# Shaping a nanobody against a four-helix bundle

The starting design is a nanobody that lies across the helices of its target, a four-helix bundle protein from Bacillaceae, touching it with all three CDR loops and part of the framework.

Target sequence: MTKVENFRSFNLYNRSTDLTMTVRQATNIYKANLTEQEISILNKNAVIIPKKIAAAISQVNMKERFKKLNEAKSTLIQLEMIMLELKKRKKIDEQSWREVDDYLMEVMKLLNGYFSWISRRKPKSK

Starting nanobody: QVQLQESGGGLVQAGGSLRLSCAASGNDISDYSIGWYRQAPGKEREFVAAIALNGRIYYADSVKGRFTISRDNAKNTVYLQMNSLKPEDTAVYYCASILLDYWGQGTQVTVSS

This is the structural model for those sequences.
């Protein structure tokens, strides 16, 4: 892994852990408004994102790395959809939703940028 | 409580097209974020595409440019238009509401080479 790839992957991972913490803080603030199912699915999706990113970064095989990055991306998308539905149902306020959404969009941007960067480098076939 | 029913699967030759439908009943589909997922035999379920309730659209990189997700609120249905199908797209396709942890029964898509 090149020094540029190391910096990109480390930045992506760190921001994803920031996202996890922000979701946990919002969940704690609004715990009384949330069902057990809502709390469980928020925590599950938030915790899995940095784990999937770490698994992707450690993957030597490029096909498997792309697969793991797409799993992380799908989890980010799921978390976005969950947060939008909770806001629509007024279970969290606009400010808390926006704080989480800002981190979501930042991590999504970094993930897409990392994916684009490794794809632009002559990827191993297949 | 929303109920989701997939339809539109079938057998198609590589390079062909199918349109899957995710029809909602009980509630307006516009109140939910809806995702399409697929599962091939012996593999874990994987993300394909999603339309969030605010209209944001997402695709897995493996289907980007070939698949199109859309929502028709008048028909209470989310569609997945699948073009340029490949044998690796063979799977059972599910639509789902993630917040409710509700999944449809699935529809089989088989792409022959």
């Amino acid at each position: 892994m090149t020094k540029v790839e190391n910096f990109r992957s480390f930045n992506l991972y760190n921001r994803s852990t920031d996202l996890t913490m922000t979701v946990r803080q919002a969940t704690n603030i609004y715990k009384a408004n949330l069902t057990e199912q809502e709390i469980s699915i928020l925590n599950k999706n938030a915790v899995i994102i940095p784990k999937k990113i770490a698994a992707a970064i450690s993957q030597v095989n490029m096909k498997e790395r792309f697969k793991k990055l797409n799993e992380a991306k799908s989890t980010l998308i799921q978390l976005e959809m969950i947060m939008l539905e909770l806001k629509k149902r007024k279970k969290i306020d606009e400010q808390s939703w926006r704080e989480v959404d800002d981190y979501l969009m930042e991590v999504m941007k970094l993930l897409n940028g990392y994916f684009s960067w490794i794809s632009r480098r002559k990827p191993k076939s297949k | 409580q929303v109920q989701l029913q997939e339809s539109g699967g079938g057998l198609v030759q590589a390079g062909g097209s199918l349109r899957l439908s995710c029809a909602a009943s009980g509630n307006d589909i516009s109140d939910y974020s809806i995702g399409w997922y697929r599962q091939a035999p012996g593999k874990e379920r994987e993300f394909v595409a999603a339309i969030a309730l605010n209209g944001r659209i997402y695709y897995a990189d493996s289907v980007k440019g070939r698949f199109t997700i859309s929502r028709d609120n008048a028909k209470n249905t989310v569609y997945l238009q699948m073009n340029s199908l490949k044998p690796e797209d063979t799977a059972v396709y599910y639509c789902a509401s993630i917040l409710l942890d509700y999944w449809g029964q699935g529809t089989q898509v088989t792409v022959s080479s």

Numbering runs sequentially along each chain, without an antibody scheme. All structures and binding outcomes here are computed predictions rather than experimental measurements.

The binder's Phe47, Tyr58, Ala50, Leu53 and Ile98 cover a hydrophobic strip formed by the target's Ile77, Met81, Ile82 and Leu84. Around it, binder Arg56 pairs with target Glu80 and Asp101, binder Asp31 with target Lys88, and binder Asp61 with target Lys73.

Each mutant carries swaps in the binder and is compared with the template, the best design so far.

## p.Ala50Ile + p.Ala52Leu + p.Tyr59Trp

What comes of enlarging three CDR2 side chains? The mutant ranks far worse. Ile50 rests on target Met81 as alanine did, Leu52 reaches target Glu80, Met81 and Leu84, and Trp59 stays peripheral. Binder Tyr37 and Ile98 lose their hold on target Gln78, so the combined bulk may shift the nanobody.

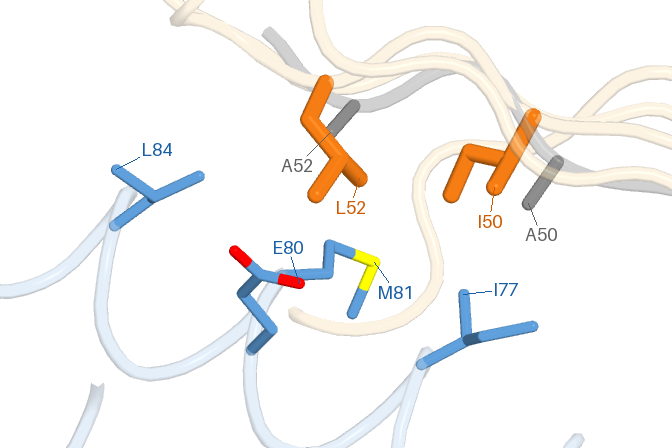
The p.Ala52Leu and p.Ala50Ile swaps near target Glu80, Met81 and Leu84, with old side chains gray, new ones orange and target residues blue. In every panel, a dashed line is a polar contact in that particular model; the text counts only contacts that most of the models share.

## p.Tyr58Arg

How does arginine fare in place of this CDR2 aromatic? It is predicted to bind better, and Arg58 enters the template. It keeps tyrosine's contact with target Ile77, adds Met81 and forms a salt bridge to Glu80. A long chain with a positive tip seems to suit a hydrophobic patch edged by an acid, even though binder Asp31 loses its salt bridge.

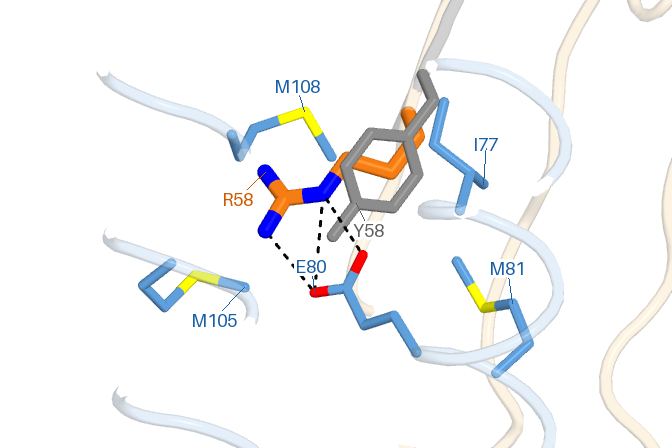
The p.Tyr58Arg swap beside target Ile77, Glu80 and Met81.

## p.Tyr32Leu + p.Arg56Ser + p.Leu99Ile

What happens with one swap in each loop? The modelled interaction gets much weaker. Position 32 remains marginal, and Ile99 keeps leucine's contacts while adding target Leu86. Ser56 cannot reproduce arginine's salt bridge to target Glu80, a plausible cause, though it is not tested alone.

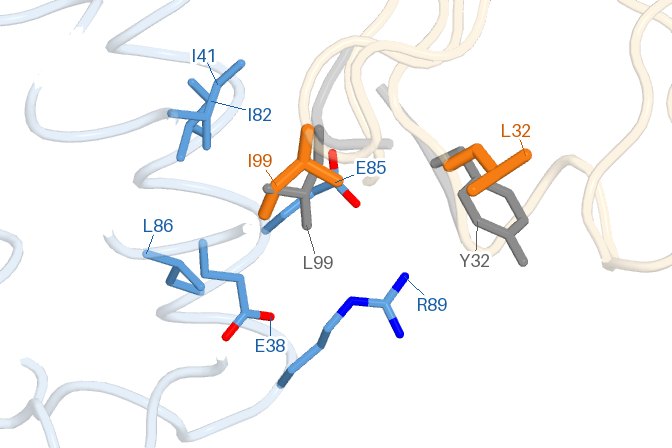
The p.Leu99Ile and p.Tyr32Leu swaps near target Glu38, Ile82, Glu85 and Arg89.

## p.Ala52Leu + p.Leu99Phe

How do larger hydrophobic residues do in CDR2 and CDR3? This mutant ranks better, and both swaps carry forward. Alanine touched only target Met81, whereas Leu52 also covers Glu80 and Leu84. Phe99 adds target Leu86 and Arg89 to Glu38, Ile82 and Glu85. Wider coverage probably helps, and Leu52's earlier poor showing may reflect its companion swaps.

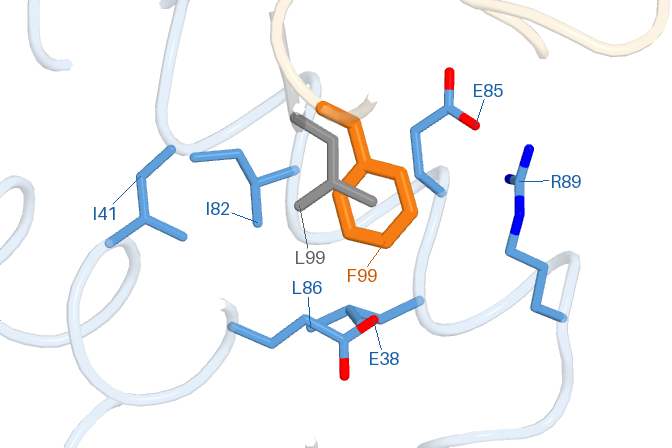
The p.Leu99Phe swap among target Glu38, Ile82, Glu85, Leu86 and Arg89.

## p.Ser33Tyr + p.Asn54Glu + p.Tyr59Asp

What about a ring in CDR1 and two acids in CDR2? Predicted binding gets worse. Tyr33 trades target Met81 for Leu84 and Glu85, Glu54 gives up asparagine's contact with target Leu84, and Asp59 gains a backbone hydrogen bond to target Lys73. Binder Leu53 and Asp31 lose contacts with target Lys88, perhaps because the ring crowds them.

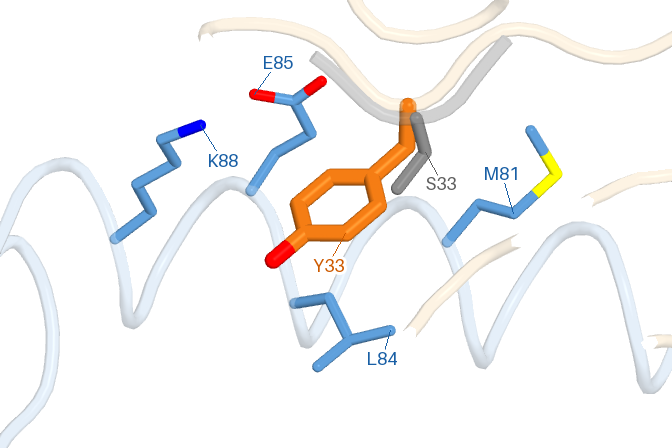
The p.Ser33Tyr swap near target Met81, Leu84, Glu85 and Lys88.

## p.Leu53Ile + p.Ile98Val + p.Leu100Arg

What follows from two conservative swaps and a new CDR3 charge? The modelled interaction gets stronger, and all three join the template. Ile53 retains target Leu84, Glu85 and Lys88. Val98 sits on target Met81, Ile82 and Glu85, where isoleucine leaned on Gln78. Arg100 replaces a marginal leucine and has no lasting partner. A closer fit at 98 could explain the gain, but no swap is isolated.

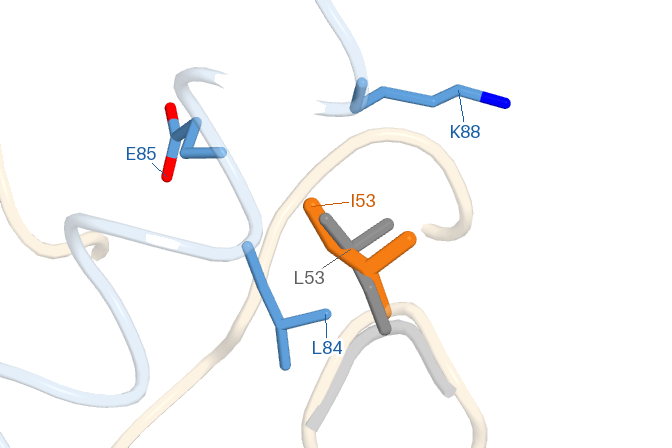
The p.Leu53Ile swap against target Leu84, Glu85 and Lys88.

## p.Ile34Tyr + p.Val98Asn

How do tyrosine in CDR1 and asparagine in CDR3 compare? The mutant ranks worse. Tyr34, like isoleucine, only grazes target Met81. Asn98 largely loses valine's packing on target Met81, Ile82 and Glu85, suggesting that a polar amide is a poor match for this mostly greasy spot.

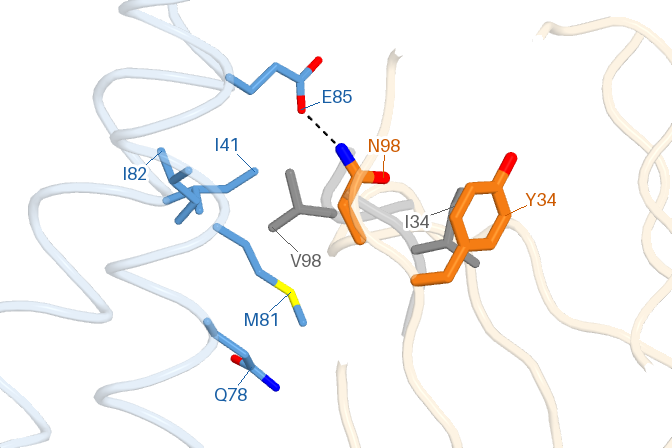
The p.Val98Asn and p.Ile34Tyr swaps near target Met81, Ile82 and Glu85.

## p.Asp31Glu + p.Ile34Ser + p.Arg56Asn

What do two CDR1 swaps and a neutral residue at 56 bring? The design is predicted to bind far worse. Glu31 exchanges the salt bridge to target Lys88 for a backbone hydrogen bond to Arg89, and Ser34 leaves the interface. Asn56 offers target Glu80 just a hydrogen bond, where arginine paired with target Glu80 and Asp101 and touched Met105. Again, losing the charge at 56 accompanies a large drop.

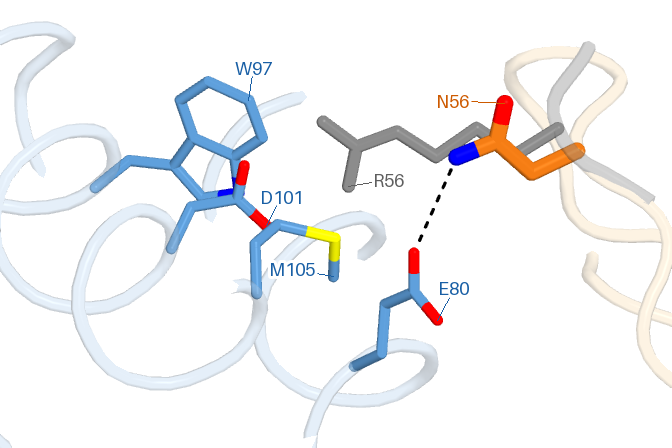
The p.Arg56Asn swap near target Glu80, Asp101 and Met105.

## p.Gly35Asn + p.Leu52Phe

What is the effect of more volume at 35 in CDR1 and 52 in CDR2? The modelled interaction weakens sharply. Asn35 packs against target Met81, which glycine only brushed, and hydrogen-bonds to Gln78, while Phe52 adds target Ile77. However, the salt bridges to target Lys88 and Asp101 disappear. Overfilling the centre may pry the edges apart.

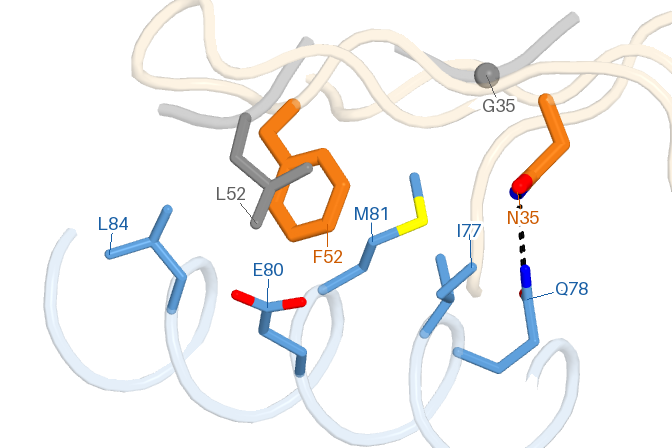
The p.Leu52Phe and p.Gly35Asn swaps around target Ile77, Gln78 and Met81.

## p.Asp31Gln

Does neutralizing this CDR1 acid matter? The ranking is about the same, and the template keeps Asp31. Glutamine replaces the salt bridge to target Lys88 with a hydrogen bond, so a neutral polar partner appears sufficient.

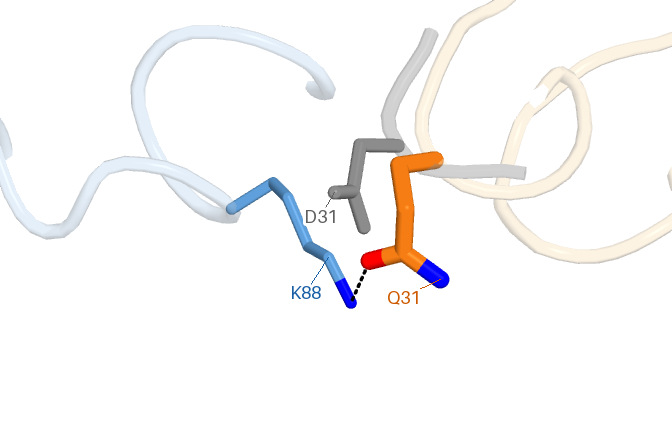
The p.Asp31Gln swap beside target Lys88.

## p.Leu52Arg

What does a positive charge do at this CDR2 position? The mutant ranks far worse. No reliable pose emerges, so its contacts cannot be read. Leucine lay against target Glu80, Met81 and Leu84, and arginine may be too long and too costly to bury there, despite the nearby acid.

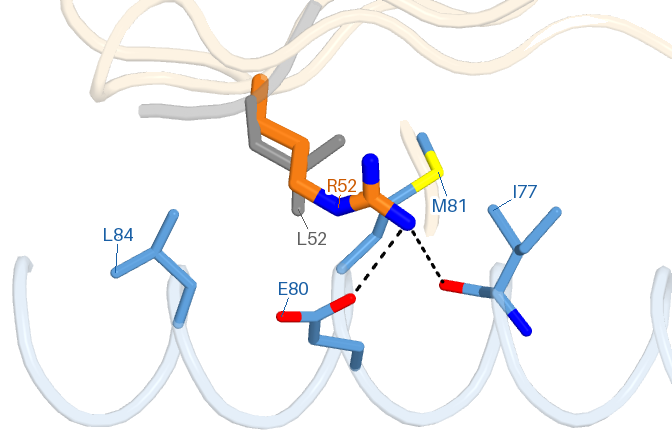
The p.Leu52Arg swap with target Ile77, Glu80, Met81 and Leu84.

## p.Arg56Lys

How does lysine compare with arginine in CDR2? Predicted binding is essentially unchanged, and Arg56 stays. Lysine keeps the salt bridge to target Glu80 but drops target Asp101 and Met105. Together with the serine and asparagine mutants, this points to the Glu80 pairing as the important part.

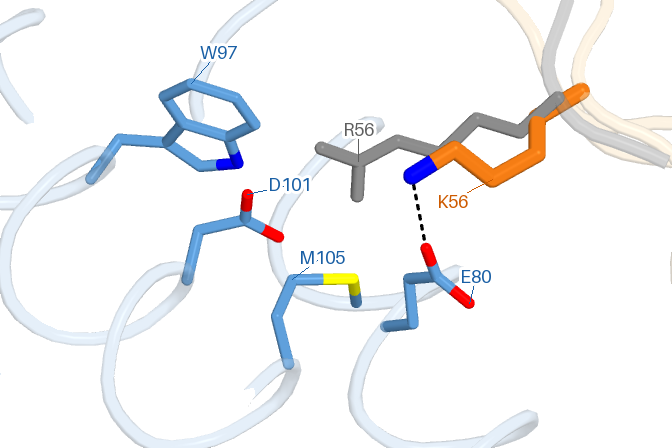
The p.Arg56Lys swap near target Glu80, Asp101 and Met105.

## p.Ser33Phe + p.Asn54Ile

What if two polar residues in CDR1 and CDR2 turn hydrophobic? The modelled interaction becomes much weaker. Phe33 leaves target Met81 for Leu84, Glu85 and Lys88, while binder Asp31 and Ile53 lose Lys88. Ile54 loses asparagine's contact with target Leu84. As with tyrosine, the ring may displace its neighbours, but both mutants also alter 54.

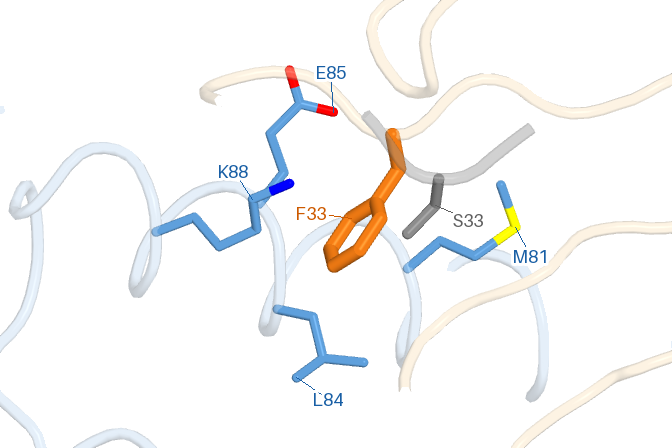
The p.Ser33Phe swap near target Met81, Leu84, Glu85 and Lys88.

## p.Phe99Leu

What does restoring leucine in CDR3 do? It ranks about level, and Phe99 remains. Leucine keeps only target Glu85, giving up Glu38, Ile41 and Arg89, so the contacts do not explain the tie. It hints that Leu52 supplied much of the earlier paired gain.

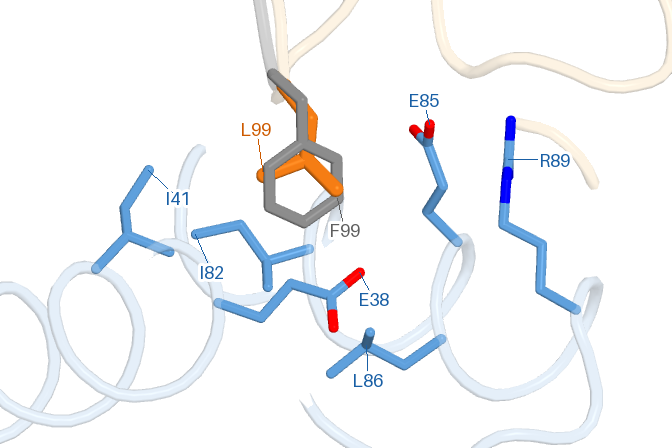
The p.Phe99Leu swap near target Glu38, Ile41, Glu85 and Arg89.

## p.Ile53Phe + p.Tyr59Arg

How do a new ring and a new charge fare in CDR2? The mutant is predicted to bind worse. Phe53 keeps target Leu84 and Lys88 but loses Glu85, and binder Asp31 loses its packing and salt bridge with that lysine. Arg59 gains a backbone hydrogen bond to target Lys73. The ring may fit less well than compact isoleucine.

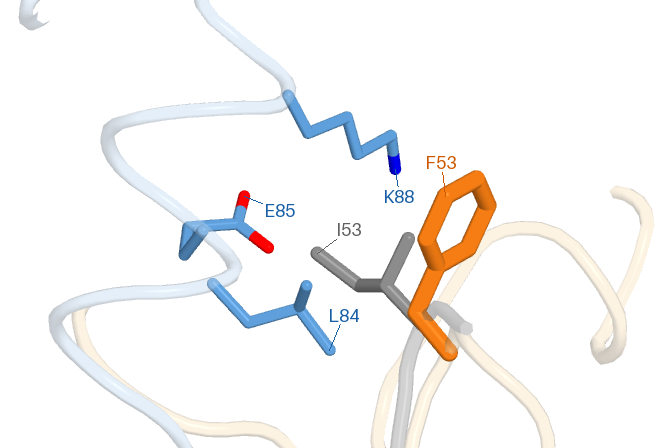
The p.Ile53Phe swap against target Leu84, Glu85 and Lys88.

## p.Tyr59Arg

What does this CDR2 arginine do alone? The modelled interaction holds about steady, and Tyr59 is kept. Both residues merely skim target Lys73, which makes Phe53 the likelier cause of the preceding decline.

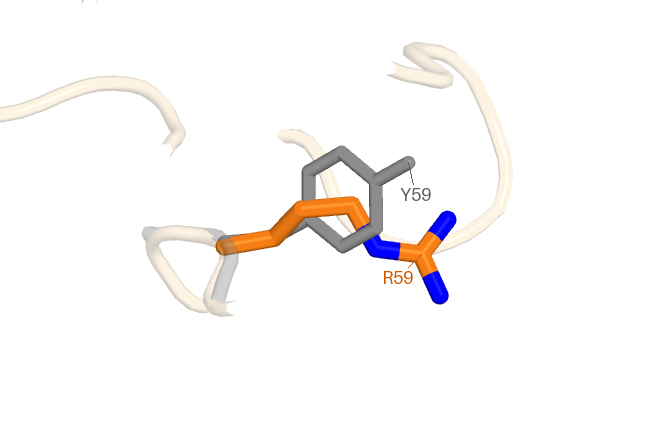
The p.Tyr59Arg swap, with no target residue near enough to draw.

## What this target wants

The best design carries p.Ala52Leu + p.Leu53Ile + p.Tyr58Arg + p.Ile98Val + p.Leu99Phe + p.Leu100Arg. It ranks far better than the start, with a confidently predicted interface.

Final nanobody: QVQLQESGGGLVQAGGSLRLSCAASGNDISDYSIGWYRQAPGKEREFVAAILINGRIRYADSVKGRFTISRDNAKNTVYLQMNSLKPEDTAVYYCASVFRDYWGQGTQVTVSS

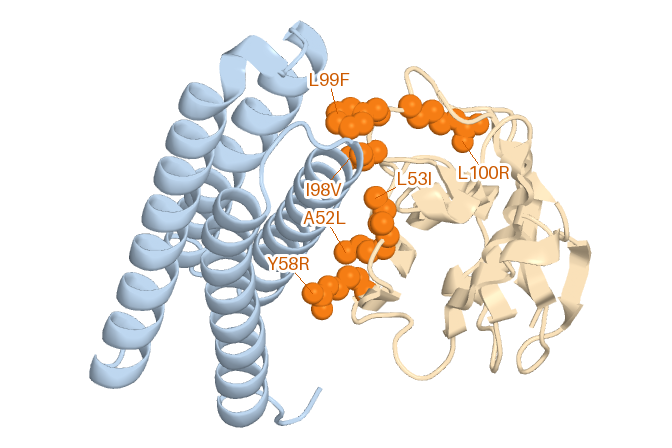
The final complex, with the target pale blue, the binder pale orange and side chains that differ from the start as orange spheres.

The predictions favor medium-sized aliphatic side chains over the target's Met81, Ile82 and Leu84: leucine at binder position 52, isoleucine at 53 and valine at 98. They also favor two positive charges facing target Glu80, from arginine at 58 and arginine or lysine at 56. Binder Tyr37, Phe47 and Asp61 maintain framework contacts with target Gln78, Ile77 and Lys73, respectively.

There is latitude at binder position 31 (aspartate or glutamine), 59 (tyrosine or arginine) and 99 (phenylalanine or leucine). The predictions argue against arginine at 52 and, less directly because the swaps came in groups, against rings at 33, 52 or 53, more bulk at 35 or 50, replacing Asn54, a polar residue at 98 and a neutral one at 56.